Engineer: The target is a bacterial DUF3795 domain-containing protein.

Target sequence: MDIKDITQNIGYCGLVCKLCHEADKCAGCKSENNCCGRHLSENGCFQFDCCVKNGINGCWECEDGPCDKDMFSEHHDVRNRTFVKVAKNEGIEKLAEYVLKNQKNGIMYGWNKDYDNLGNEKAVIDLLHNGLNSKYAK

Starting minibinder sequence: SKERERVAQKLFQKNFKAFVREADSRFGKLDKNTYAKIQRAFRRALAEFLRQNPDATAEQVDELLKQQAAYHLALLAQ

Analyst: All structures and binding changes here are computed predictions, not laboratory measurements.

Engineer: What do the binder changes Q13R in helix 1 and F49L in helix 2 do?

Analyst: The starting design, our reference, has no reliable placement on the target, so its contacts are unknown. The pair is predicted to destabilize the complex. The variant's placement is also uncertain, leaving no contacts to explain why.

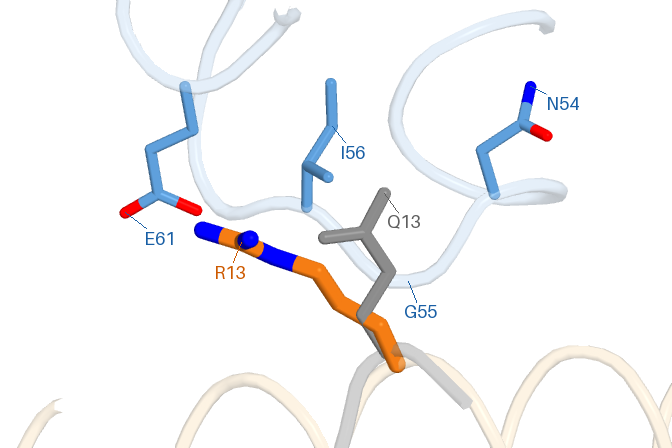
Binder change Q13R, with the old side chain gray, the new one orange, and target N54, G55, I56 and E61 blue. In every panel, a dashed line is a polar contact in that particular model; only those that persist from model to model count as bonds in the text.

Engineer: What about F16P in helix 1, with K32G and Y35P in helix 2?

Analyst: Together they are predicted to destabilize the complex. No contacts can be trusted, but proline and glycine tend to disrupt helices, so the fold may suffer.

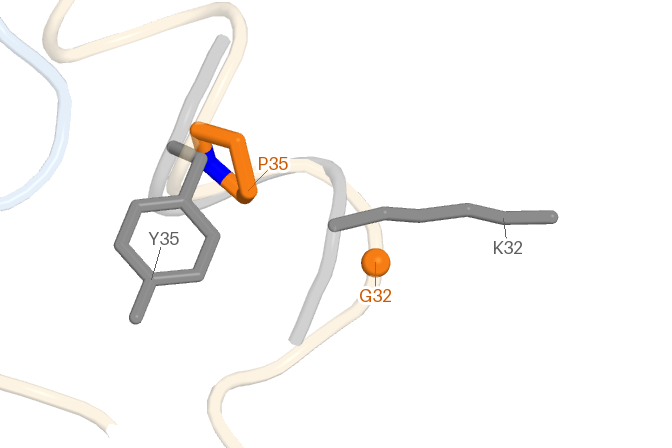
K32G and Y35P, with the old binder overlaid on the new pose and no target residue near enough to show.

Engineer: And V20E in helix 1 with N33S in helix 2?

Analyst: The prediction is a less stable complex than the reference. A small hydrophobic side chain becomes acidic and an amide becomes a hydroxyl, but what they face is unresolved.

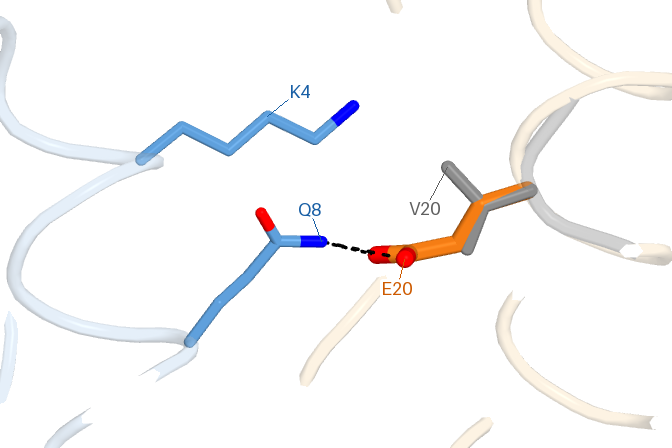
V20E with target K4 and Q8, the old binder superimposed on the new pose.

Engineer: Suppose F16W enlarges one aromatic side chain while Y35N removes another?

Analyst: That is expected to destabilize the complex. Without a dependable pose, neither change can be tied to a contact.

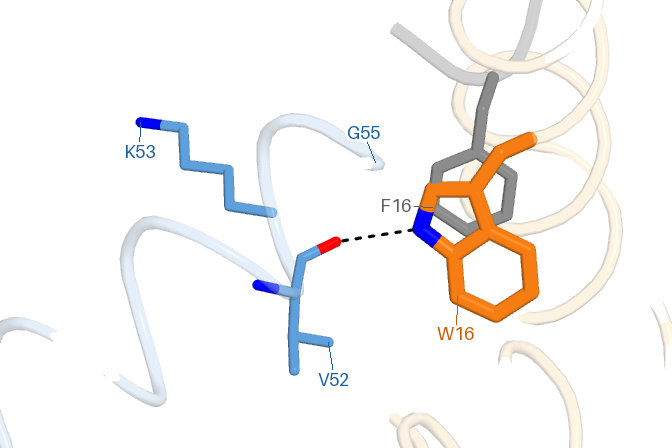
F16W beside target V52, K53 and G55.

Engineer: How do F16Y and K32Q fare?

Analyst: Adding a hydroxyl at 16 and removing the charge at 32 is predicted to be destabilizing. The docking remains uncertain.

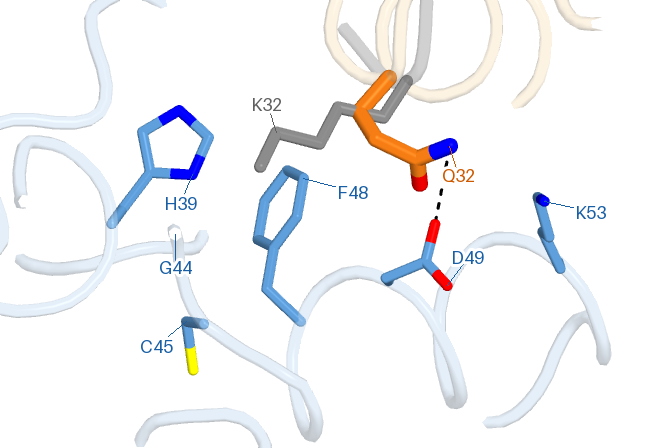
K32Q among target residues including H39, F48, D49 and K53.

Engineer: What happens with V20D, plus R40Q and R43L in helix 2?

Analyst: Modelled stability falls. The contacts are unknown, though the binder loses two positive charges and gains an aspartate, which generally suits a helix interior poorly.

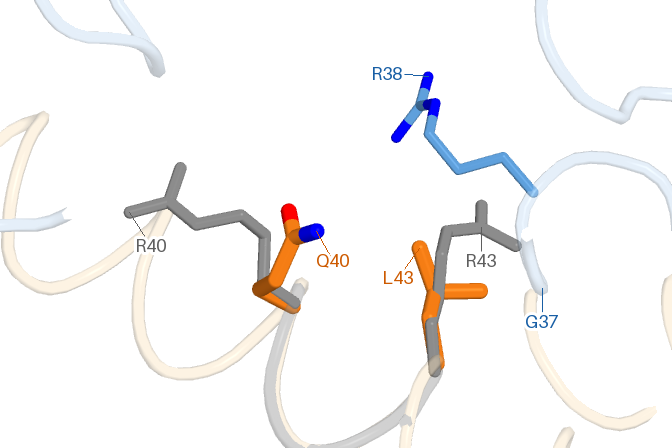
R43L and R40Q with target G37 and R38, the old binder overlaid on the new pose.

Engineer: And Q13L, F16T and V20W, all in helix 1?

Analyst: This set is predicted to destabilize the complex. It moves aromatic bulk one turn along the helix, with no trustworthy pose to interpret.

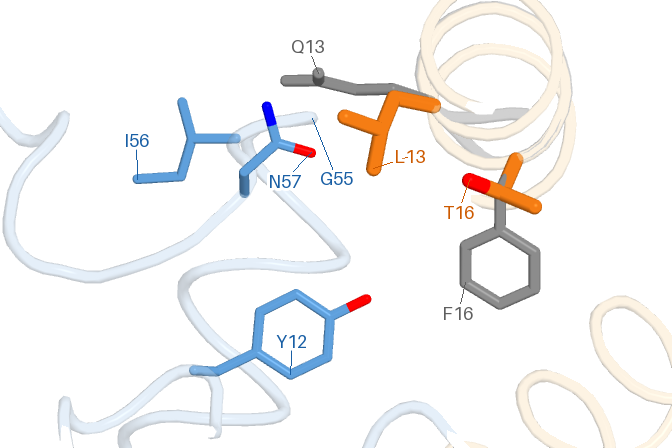
Q13L and F16T with target Y12, G55, I56 and N57, the old binder superimposed on the new pose.

Engineer: What of F16L and K32F, with Q39V in helix 2?

Analyst: The computed effect is destabilizing. Making positions 32 and 39 hydrophobic in this combination does not settle the binder on a site.

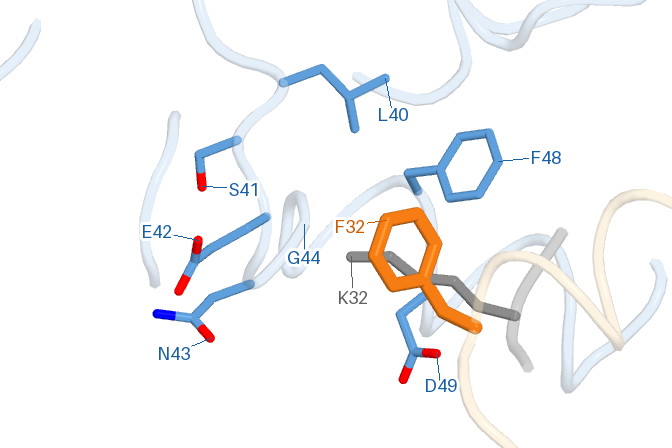
K32F near target residues including L40, S41, F48 and D49.

Engineer: How about F12Y in helix 1 with Q39F?

Analyst: They are predicted to destabilize the complex. Where the added hydroxyl and the new ring would meet the target is unclear.

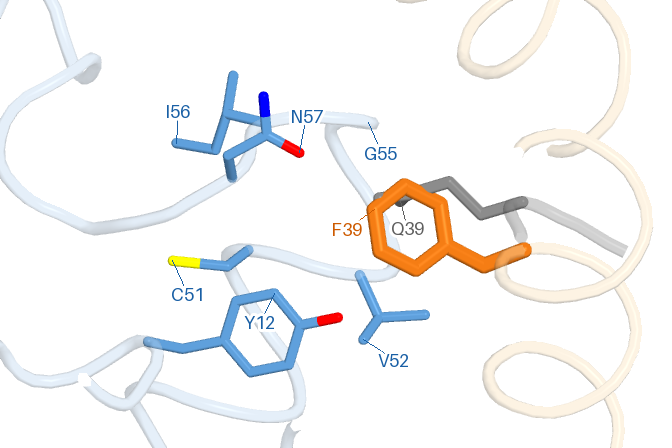
Q39F with target residues including Y12, C51, V52 and I56.

Engineer: What does Q9T in helix 1 do alongside Q13N and R43I?

Analyst: Shortening all three side chains lowers predicted stability. The placement is too doubtful to suggest a cause.

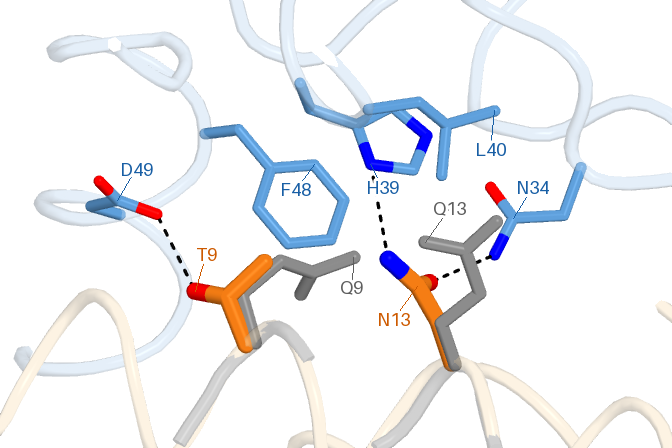
Q9T and Q13N with target residues including H39, F48 and D49, the old binder overlaid on the new pose.

Engineer: And Y35F with R40K?

Analyst: These keep the ring and the positive charge, and are predicted to destabilize the complex. No reliable contacts explain it, and the starting design remains the reference.

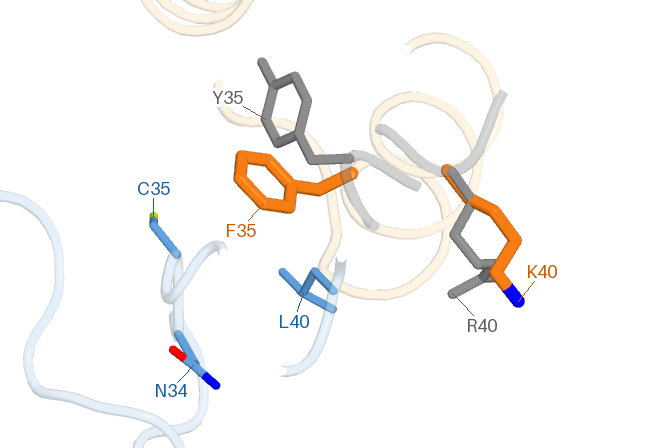
Y35F and R40K with target N34, C35 and L40, the old binder superimposed on the new pose.

Engineer: What about F16M and K17R in helix 1?

Analyst: Neither old residue has known contacts. The pair is predicted to stabilize the complex and becomes the reference. Binder M16 now rests against target G55, while R17 lies against target N54 and hydrogen-bonds to it. Flexible methionine may fit the backbone exposed at glycine, and arginine offers several donors to an amide, but their contributions cannot be separated.

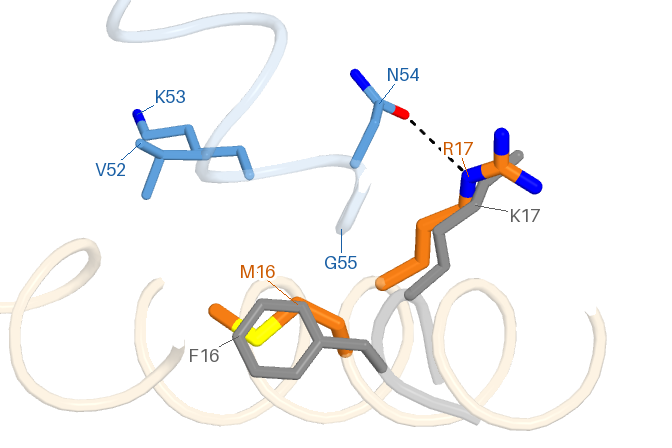
F16M and K17R beside target V52, K53, N54 and G55.

Engineer: How do K32I and R44K in helix 2 fare with L73M in helix 3?

Analyst: Binder K32 touches target H39 and hydrogen-bonds to its backbone, while R44 and L73 make no lasting target contact. The variant is predicted to stabilize the complex greatly, and all three changes enter the reference. I32 nestles against target F48, D49, V52 and K53, while K44 and M73 still lack steady contacts. Isoleucine plausibly suits the nonpolar surface of F48 and V52, although no variant tests it alone.

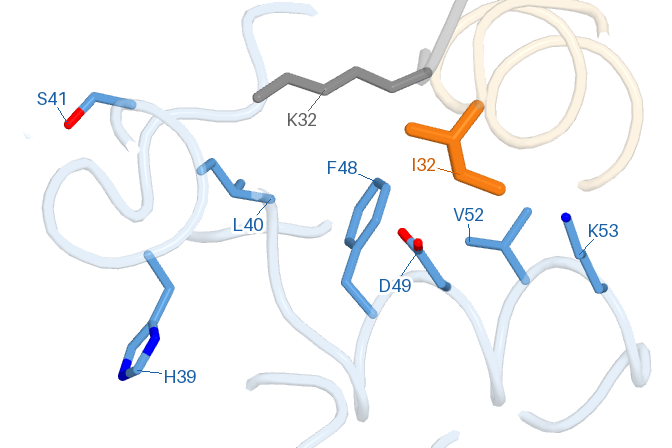
K32I among target residues including H39, F48, D49, V52 and K53.

Engineer: What follows from Q13E and V20A?

Analyst: In the reference, binder Q13 leans on target I56, and V20 on target K53. Destabilization is predicted, so neither change is kept. Both contacts persist, and the binder gains M16 packing with target N54 and a D24 salt bridge to target K53. However, E13 sits near target E61, and that repulsion, perhaps with alanine's smaller surface, may outweigh the gains.

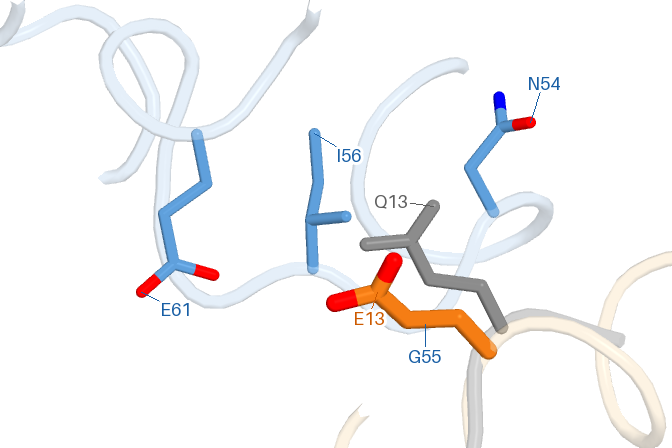
Q13E with target N54, G55, I56 and E61.

Engineer: And Q39N with R40H?

Analyst: Binder Q39 hydrogen-bonds to target Y12 and the backbone of C51 and V52, while binder R40 lies against target E32. The changes are predicted to stabilize the complex, giving a new reference. N39 keeps only the V52 backbone bond, H40 still touches E32, and binder R43 loses its bond to the target G55 backbone. Those losses do not explain the gain, though shorter side chains may cost less to hold in place.

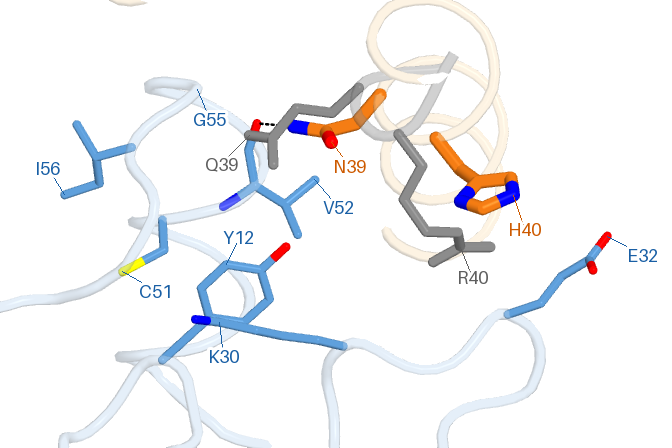
Q39N and R40H with target residues including Y12, E32, C51 and V52.

Engineer: What do I32H and N39F do?

Analyst: Binder I32 covers target F48, D49, V52 and K53, and N39 bonds to the V52 backbone. A large destabilization is predicted, so the reference stands. H32 reaches only F48, and F39 trades the hydrogen bond for packing against target V52, G55 and I56. Binder N33 also loses its bond to target H39, and R43 its bond to the target I56 backbone. Histidine probably covers the nonpolar patch poorly, and the bulky phenylalanine may displace helix 2.

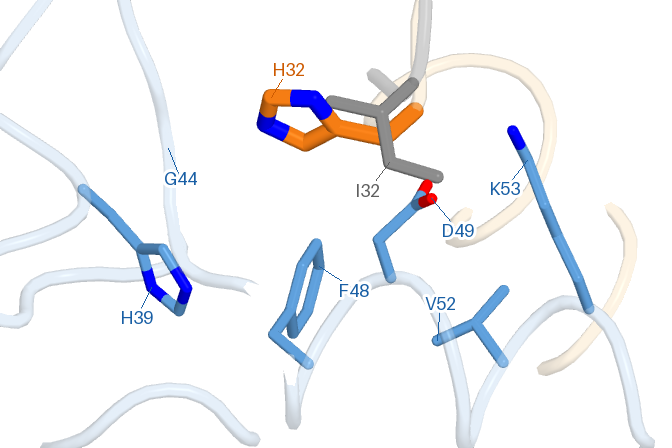
I32H near target residues including H39, F48, V52 and K53.

Engineer: How about N39Q with R51E, also in helix 2?

Analyst: Binder N39 holds the target V52 backbone, and R51 has no persistent target partner. This variant is predicted to destabilize the complex and is set aside. Q39 keeps that bond and regains target Y12, while E51 has no steady contact. Binder K10 gains a salt bridge to target E63, R43 switches its backbone bond from target I56 to G55, and A36 loses touch with target F48. The longer amide may shift the helix, but the charge reversal could also matter.

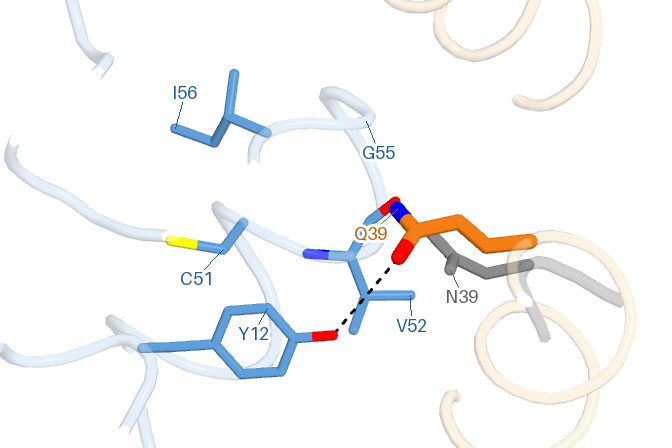
N39Q with target Y12, C51, V52, G55 and I56.

Engineer: Which design is best overall?

Analyst: The one carrying F16M, K17R, K32I, Q39N, R40H, R44K and L73M, which is predicted to form a far more stable complex than the start, with a confidently modelled interface.

Its sequence: SKERERVAQKLFQKNMRAFVREADSRFGKLDINTYAKINHAFRKALAEFLRQNPDATAEQVDELLKQQAAYHMALLAQ

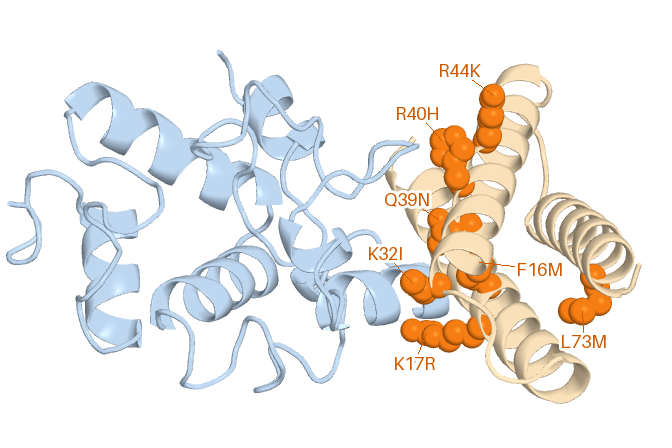
The whole final complex, with the target pale blue, the binder pale orange, and side chains that differ from the start as orange spheres.

Engineer: What does this target want from a binder?

Analyst: The predictions favor two helices gripping the target stretch from F48 to N57. On binder helix 1, F12 and flexible M16 cover target G55, Q9 bonds to its backbone, and R17 supplies a long donor for target N54. Neutral Q13 meets target I56, and nonpolar V20 meets target K53.

On helix 2, they favor a branched aliphatic residue at 32 and small A36 over target F48 and V52, with Y35 against target K53. Polar binder residues surround this patch: a short amide at 39 for the target V52 backbone, N33 for target H39, H40 against target E32, and R43 for target N57 and the I56 backbone.

They disfavor helix breakers, an acid at binder 13 near target E61, and aromatic rings at binder 32 or 39. Since every variant combines changes, each single-position preference remains an inference.